Mutations at the interface between a nanobody and a Streptomyces crystallin domain protein

The starting design was a 125-residue nanobody set against the killer toxin-like beta/gamma crystallin domain-containing protein of Streptomyces sp. DSM 15324, which it met chiefly through CDR3. All structures and outcomes here were predicted by computer, and none was measured in a laboratory. Residues are numbered sequentially along each chain, not by an antibody scheme.

Target sequence: MNVVAAAAVGIALATATQASAINYVDPSQCLSRDDLLMITHHGGGSPSNISCLANAGSLSGITIQQVNQVRTGNNVVQIWWSDGTSQIHQRWSTYNYNNRTITGITIR

Starting nanobody sequence: EVQLVESGGGLVQPGGSLRLSCAASGVTFSPYVMGWFRQAPGKGREFVATHKTVGTSYRTNYADSVKGRFTISRDNAGNSVYLQMNSLRAEDTAVYYCLFERPDPSNPYVWYVYWGQGTQVTVSS

In silico complex, binder last:
């Protein structure tokens, strides 16, 4: 019964030839600019865990654990959580969370 | 465990120069990002410069406030990054922090960011 997800996730990843969806950029871009999507995991300290993303597009079938903060910058961002729910995050806003797990991200 | 130790800070008059060094230990070296941020009293950390290695070349970025005065360089053999600071001004006064970033190899959307403990730079008559 190992239906997973592996195939579905693989298929989603196989469409990577579509317009360069969400571009990953290194954390120093989010640390030096305030207009990019910054997702902070396991809060502050050293090391910090950061996902820094730019440009419109969607990611599905991902797992980003222990999310503490989403800072949207100049982006409207829909985030899907591991509990099956989603939320839209408005531009120029910071949202704090208590160790939630992201399974999908759309930057509109 | 990655550890970063900054050195080279001190007191200097306006127009002077300092060279900061940051030695990294406990790191498996790779072509990732090293850099410098600074924090003045009562302010957040602000970007100064980064040095990225990409294949056999590199890319540097600087904050507008330091372009033309500061130069970042790296010695990969010693796992060190340097910041040459020329034409220093009072507004450059801050604690300067070394930065090291690498991606999680199994989850490319997650990066680890490591900070040093800081070195004080004071530009004053």
């Amino acid at each position: 019964m190992n239906v997973v997800a592996a195939a579905a996730v693989g298929i989603a990843l196989a469409t990577a030839t579509q317009a360069s969806a969400i571009n990953y950029v290194d954390p120093s871009q989010c640390l030096s600019r305030d207009d990019l999507l910054m997702i902070t995991h396991h809060g502050g300290g050293s090391p910090s865990n950061i996902s820094c993303l730019a440009n419109a597009g969607s990611l599905s079938g991902i797992t980003i654990q222990q999310v503490n903060q989403v800072r949207t910058g100049n982006n409207v961002v829909q985030i899907w959580w591991s509990d099956g729910t989603s939320q839209i995050h408005q531009r120029w806003s910071t949202y704090n969370y208590n160790n939630r797990t992201i399974t999908g991200i759309t930057i509109r | 465990e990655v550890q970063l130790v900054e050195s080279g800070g001190g007191l200097v008059q306006p127009g002077g120069s300092l060279r900061l060094s940051c030695a990294a230990s406990g790191v498996t070296f790779s072509p990732y990002v090293m850099g410098w941020f600074r924090q003045a009293p009562g302010k957040g950390r602000e970007f100064v410069a980064t040095h990225k290695t990409v294949g056999t070349s590199y890319r540097t970025n600087y904050a507008d406030s330091v372009k033309g005065r500061f130069t970042i360089s790296r010695d990969n053999a010693g796992n060190s990054v340097y910041l040459q600071m020329n034409s220093l001004r009072a507004e450059d006064t801050a604690v300067y922090y070394c930065l090291f970033e690498r991606p999680d190899p199994s989850n490319p959307y997650v990066w680890y960011v490591y900070w040093g403990q800081g070195t004080q730079v004071t530009v004053s008559s």

CDR3 lay along a target strand, with Y109, W111 and V113 hydrogen bonding through their backbones to target S51, I50 and S48, respectively. Nanobody E101 rested on target P27 and S28 and bonded to the S28 backbone, despite lying near the like-charged D26. That target aspartate touched V33 in CDR1 and formed a salt bridge with K52 in CDR2. Framework residues F37, F47 and W115 covered the target helix at L31 and S32. Each variant was compared with the baseline, the best design up to that point.

With V110->S and Y112->N in CDR3, the predicted interaction was reinforced. Valine had rested against target H41, and serine hydrogen bonded to it. Tyrosine had lain against target N49, whereas asparagine bonded to that residue and touched P47. Small polar side chains plausibly suited these polar partners, although neither mutation was tested alone and nanobody N107 lost its bond to the target T63 backbone. This variant became the baseline.

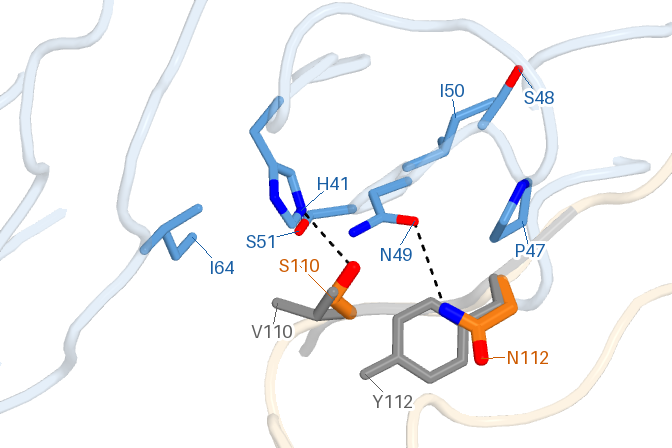
V110->S and Y112->N near target H41, P47 and N49, with old side chains in gray, new ones in orange and target residues in blue. Each close-up shows one of several predicted models, with close polar atoms joined by dashes; the text counts only contacts that most of the models share.

For Y32->P in CDR1 with D104->S and Y109->V in CDR3, computed affinity went down. Position 32 had no lasting target contact in either form, and position 104 lost only a marginal one with target N49. Valine at 109 kept target Y24 and the backbone bond to S51 but no longer reached I62, T63 and I64, the most visible loss. The baseline was retained.

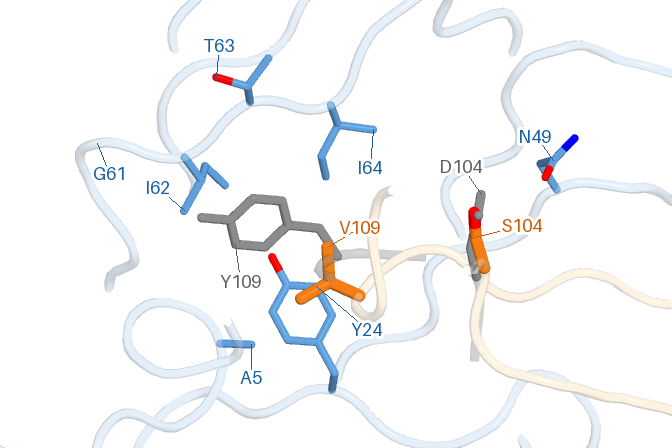
Y109->V and D104->S with target Y24, N49 and I62 to I64.

The variant carrying E101->Q and Y114->H, both in CDR3, was predicted to lose much of its affinity and was discarded. No reliable placement was found for it. Glutamine should have relieved the repulsion from target D26, but any such benefit did not outweigh altering the residues that met target P27 and S28 (position 101) and P47 (position 114).

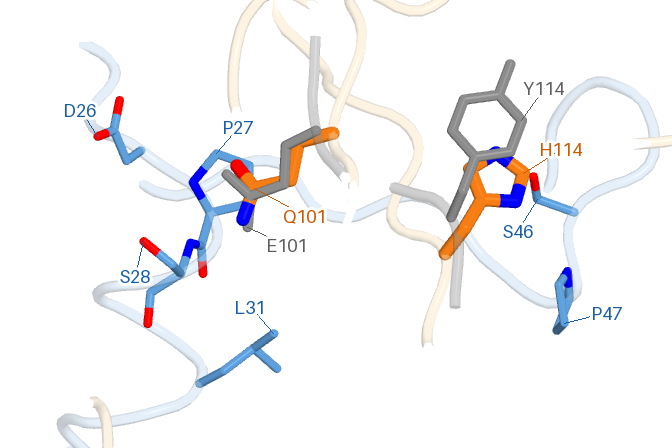
E101->Q and Y114->H with target D26, P27, S28 and P47.

The Y109->V form was modelled to grip the target far less tightly. Valine again held target Y24 and S51 while giving up I62 to I64, and the return of the bond from nanobody N107 to target T63 did not compensate. In this baseline, the long aromatic side chain appeared to matter for reaching that loop, and it was kept.

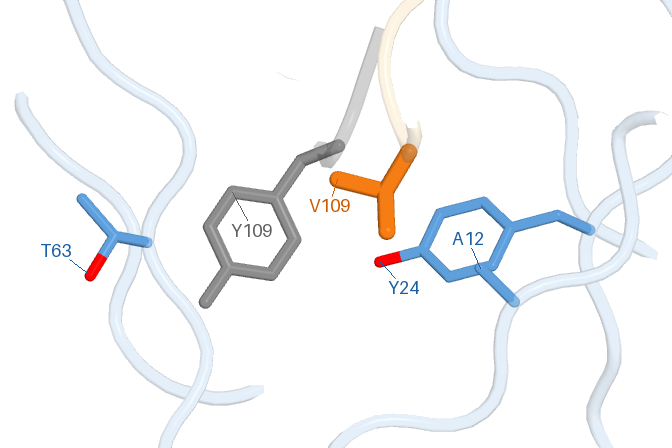
Y109->V with target Y24 and T63, the old nanobody laid onto the new pose.

The form combining T50->V in CDR2 with Y109->D performed far worse than the baseline in the prediction and was dropped. Its position on the target was uncertain. Threonine had only grazed target S28, while aspartate put a short, charged group in place of a ring lying against target Y24, I62 and I64. The latter seemed the likelier cause, though the two were not separated.

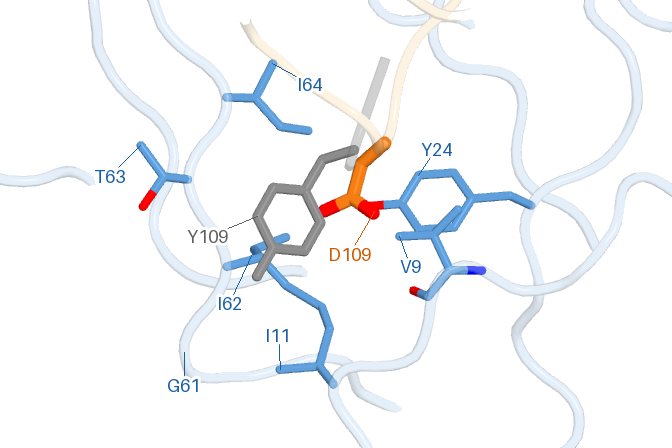
Y109->D with target Y24 and I62 to I64.

L99->F, in CDR3, greatly weakened predicted affinity and was rejected. Leucine had made only light contact with target S28 and L31, yet phenylalanine left no convincing complex. A rigid ring may not have fitted beside the target helix, or may have disturbed the base of CDR3.

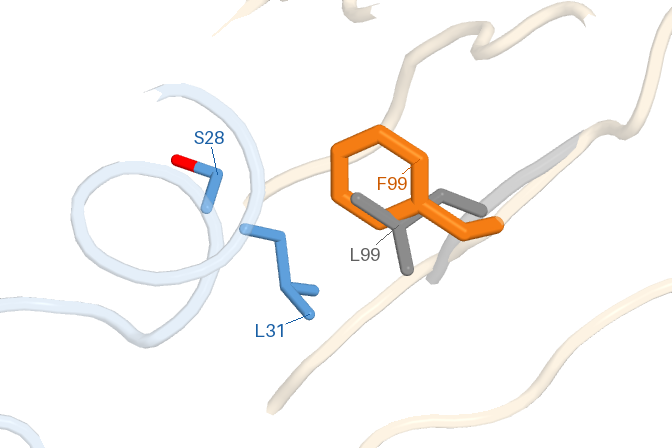
L99->F with target S28 and L31, the variant laid onto the baseline pose.

With E101->D, D104->F and Y109->F, the computed interaction was severely undermined, and the baseline stood. No dependable arrangement emerged. Aspartate shortened the side chain that bonded to target S28, position 104 gained bulk near target N49, and position 109 lost its hydroxyl. Their separate costs could not be resolved.

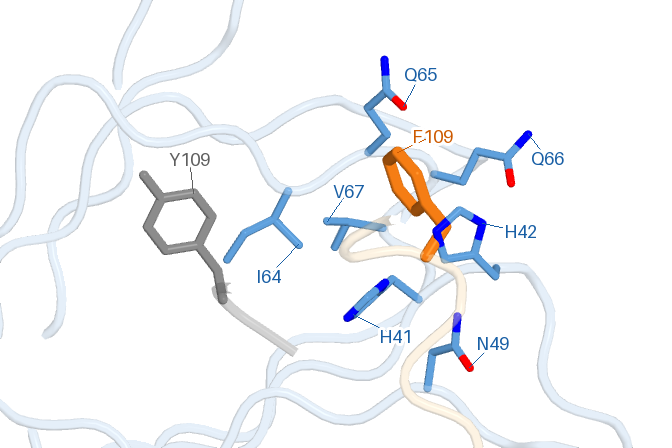
Y109->F with target H41, N49, I64 and Q65, the variant laid onto the baseline pose.

For E101->F alone, predicted affinity fell sharply, and glutamate was kept. The variant could not be placed with any certainty. Phenylalanine removed the like charge near target D26, but its bulky ring could not hydrogen bond to the S28 backbone. Glutamate's fit at the start of the target helix apparently outweighed the repulsion.

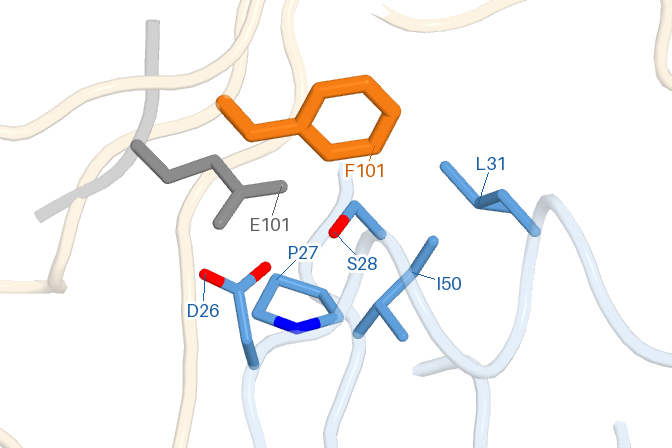
E101->F with target D26, P27, S28 and L31.

The Y109->Q variant was expected to lose affinity heavily and was set aside. It had no well-defined binding mode. Glutamine is long but flexible and polar, and probably made a poor substitute for a flat ring against target Y24 and the isoleucines at 62 and 64.

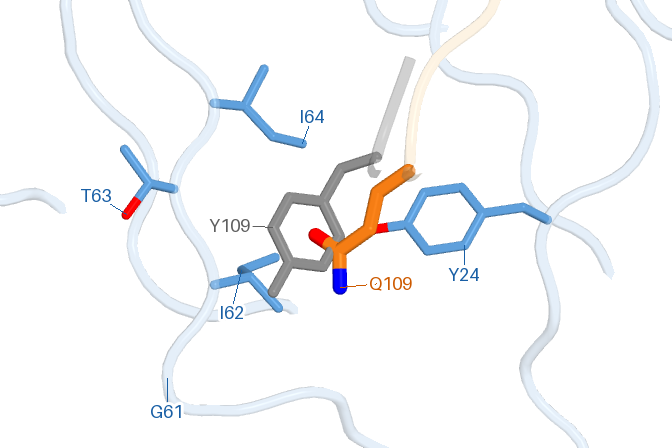
Y109->Q with target Y24 and I62 to I64, the variant laid onto the baseline pose.

The form bearing L99->Y, Y109->F and V113->E, all in CDR3, was predicted to hold the target much more loosely and was not pursued. Its placement was unreliable. It again put a ring at 99, and it introduced a charge where valine had met the nonpolar target P27 and I50. Either could have sufficed, so little was learned about phenylalanine at 109.

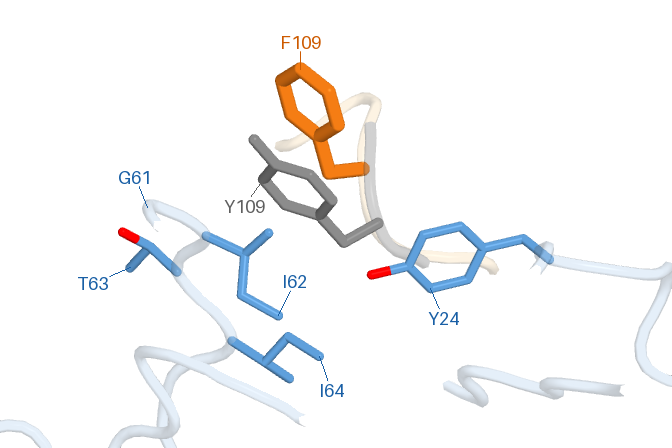
Y109->F with target Y24 and I62 to I64, the variant laid onto the baseline pose.

Against the target, the Y109->I form was computed to perform worse than the baseline, which stayed in place. Isoleucine kept target Y24, I64 and the backbone bond to S51 but lost I62 and T63, while nanobody N107 regained its bond to T63. Retaining I64 may explain why the penalty was milder than for valine alone.

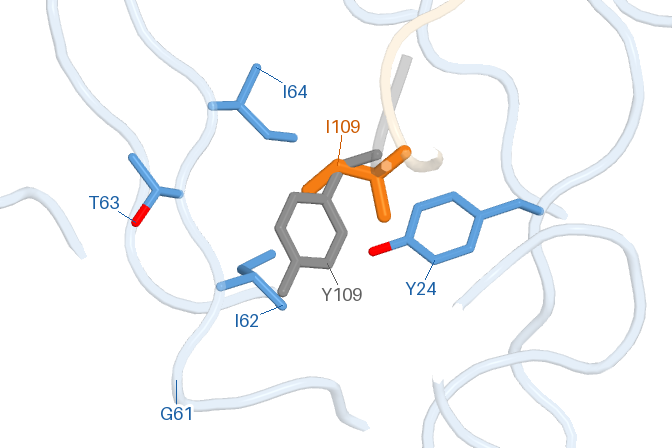
Y109->I with target Y24 and I62 to I64.

S110->L with W111->T in CDR3 weakened predicted affinity, and the pair was discarded. The nanobody adopted a different pose, with leucine against target T40 and Q69 and the threonine backbone bonded to Q69. Gone were serine's bond to target H41 and tryptophan's contacts with D26, P27 and the I50 backbone. Tryptophan may have anchored the original pose, although its mutation was not isolated.

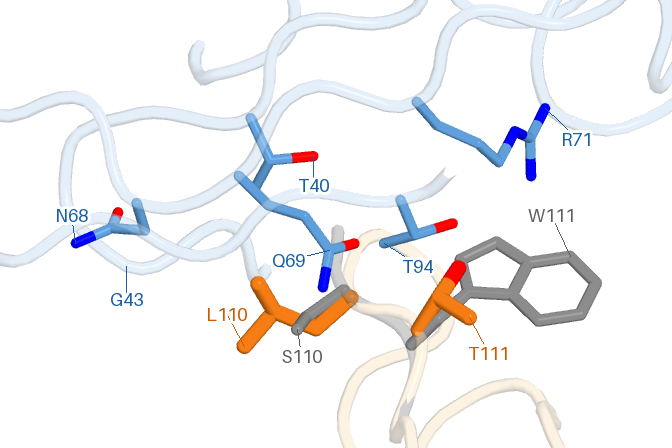
W111->T and S110->L with target T40 and Q69, the old nanobody laid onto the new pose.

With T53->S in CDR2, Y109->V and S110->I, the modelled interaction was strengthened. Position 53 had no regular target contact before or after, and valine at 109 again surrendered target I62 to I64. Isoleucine exchanged serine's hydrogen bond for close contact with both target H41 and N49, and nanobody F37 gained target S32. Since Y109->V alone had been strongly unfavorable, its effect evidently depended on the accompanying mutations, most plausibly the adjacent isoleucine. All three entered the baseline.

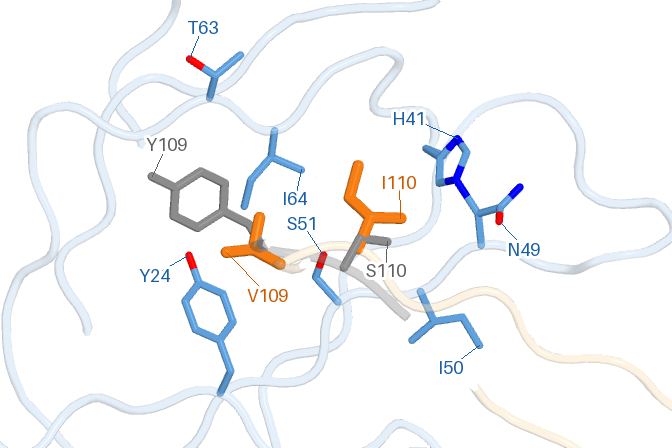
Y109->V and S110->I with target Y24, H41, N49 and S51.

For Y32->P alone, computed affinity went up, and the mutation was carried forward. Neither residue made lasting contact with the target, so the contacts did not explain the gain. Proline may have restrained CDR1 beside nanobody V33, which touched target D26. Its earlier appearance in a poorer variant had been confounded by other mutations.

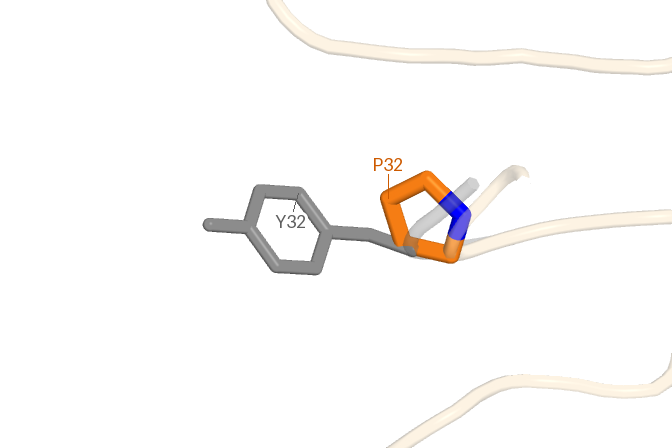
Y32->P, with no target residue close enough to be drawn.

The variant with E101->T, V113->A and Y114->F was predicted to lose a great deal of affinity and was rejected. The pose shifted: threonine met target L31 instead of P27 and S28, and alanine kept the backbone bond to S48 but left P27 for I50. Phenylalanine still touched target P47. Nanobody V33 and T50 engaged target L31, while V33 and K52 lost D26, salt bridge included. The smaller side chains may have let the nanobody slip along the helix.

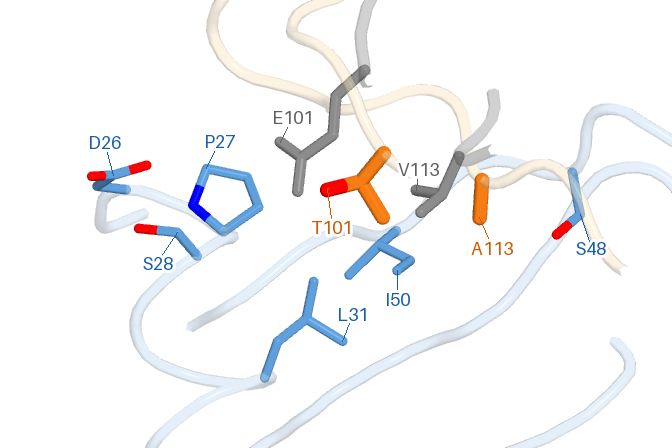
V113->A and E101->T with target D26, P27, S28, L31 and I50.

The form with N107->S and I110->D in CDR3 was modelled to grip far less tightly and was not adopted. No trustworthy complex was obtained. Asparagine had only brushed target T63 and Q65, so suspicion fell mainly on the charge replacing isoleucine against target H41 and N49.

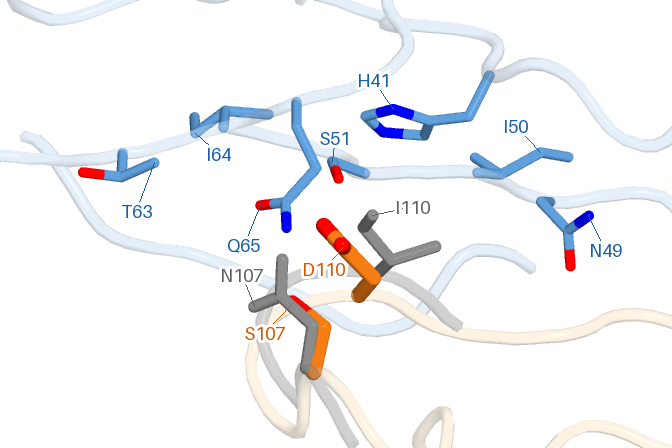
I110->D and N107->S with target H41, N49, T63 and Q65, the variant laid onto the baseline pose.

The I110->K form performed far worse than the baseline in the prediction, and isoleucine remained. Its placement was likewise uncertain. A long, positively charged side chain seemed unable to replace the compact nonpolar contact with target H41 and N49, perhaps because burying its charge was costly.

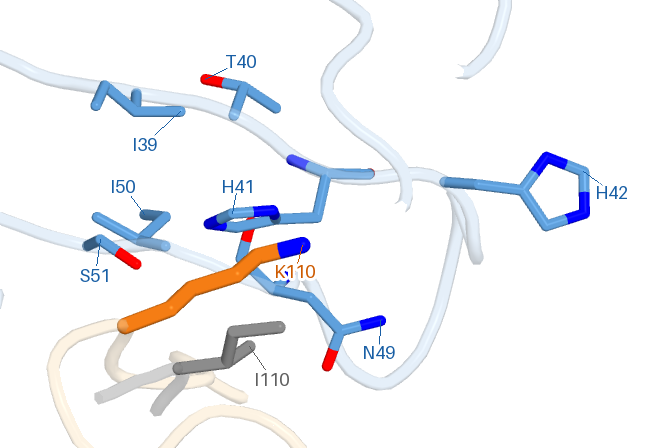
I110->K with target H41 and N49, the variant laid onto the baseline pose.

I110->V with Y114->H greatly weakened predicted affinity and was not kept. The variant found no settled position. Valine shortened the side chain against target H41 and N49, and histidine replaced the tyrosine on target P47. Valine had been accommodated in the starting design, whereas both variants containing H114 fared badly, but neither isolated the histidine.

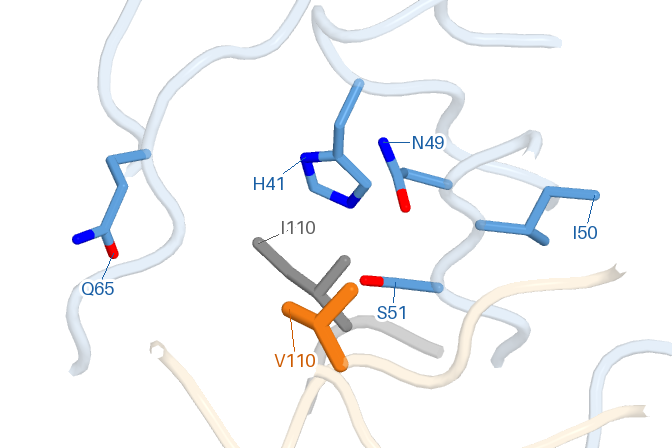
I110->V with target H41 and N49, the variant laid onto the baseline pose.

The best design overall was therefore the baseline established by Y32->P, which differed from the start by Y32->P, T53->S, Y109->V, V110->I and Y112->N. It was predicted to bind far better than the starting design, and its interface was modelled with confidence.

Final nanobody sequence: EVQLVESGGGLVQPGGSLRLSCAASGVTFSPPVMGWFRQAPGKGREFVATHKSVGTSYRTNYADSVKGRFTISRDNAGNSVYLQMNSLRAEDTAVYYCLFERPDPSNPVIWNVYWGQGTQVTVSS

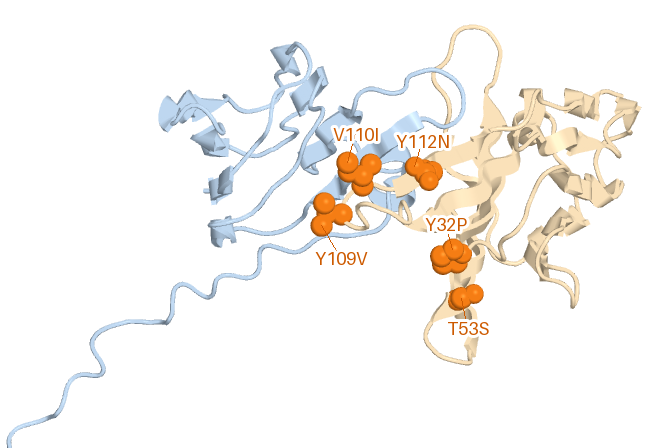
The final complex, with the target in pale blue, the nanobody in pale orange and side chains that differ from the start as orange spheres.

Taken together, the predictions favored a CDR3 held by backbone bonds from positions 109, 111 and 113 to target S51, I50 and S48. Its side chains were best matched to the target by isoleucine at 110 against H41 and N49, tryptophan at 111 over D26 and P27, asparagine at 112 bonded to N49, valine at 113 against P27, and tyrosine at 114 on P47, although several were varied only in combination. Position 109 favored a hydrophobic residue against target Y24: tyrosine when 110 was serine, with valine succeeding only in designs carrying I110 and S53. Around the target helix, the favored design kept E101 bonded to target S28, K52 paired with target D26, and framework aromatics on target L31 and S32, with proline at nanobody position 32 apparently helping indirectly. The predictions disfavored rings at 99, charged residues at 110, glutamine or aspartate at 109, and every variant that replaced E101, despite the like charge beside it.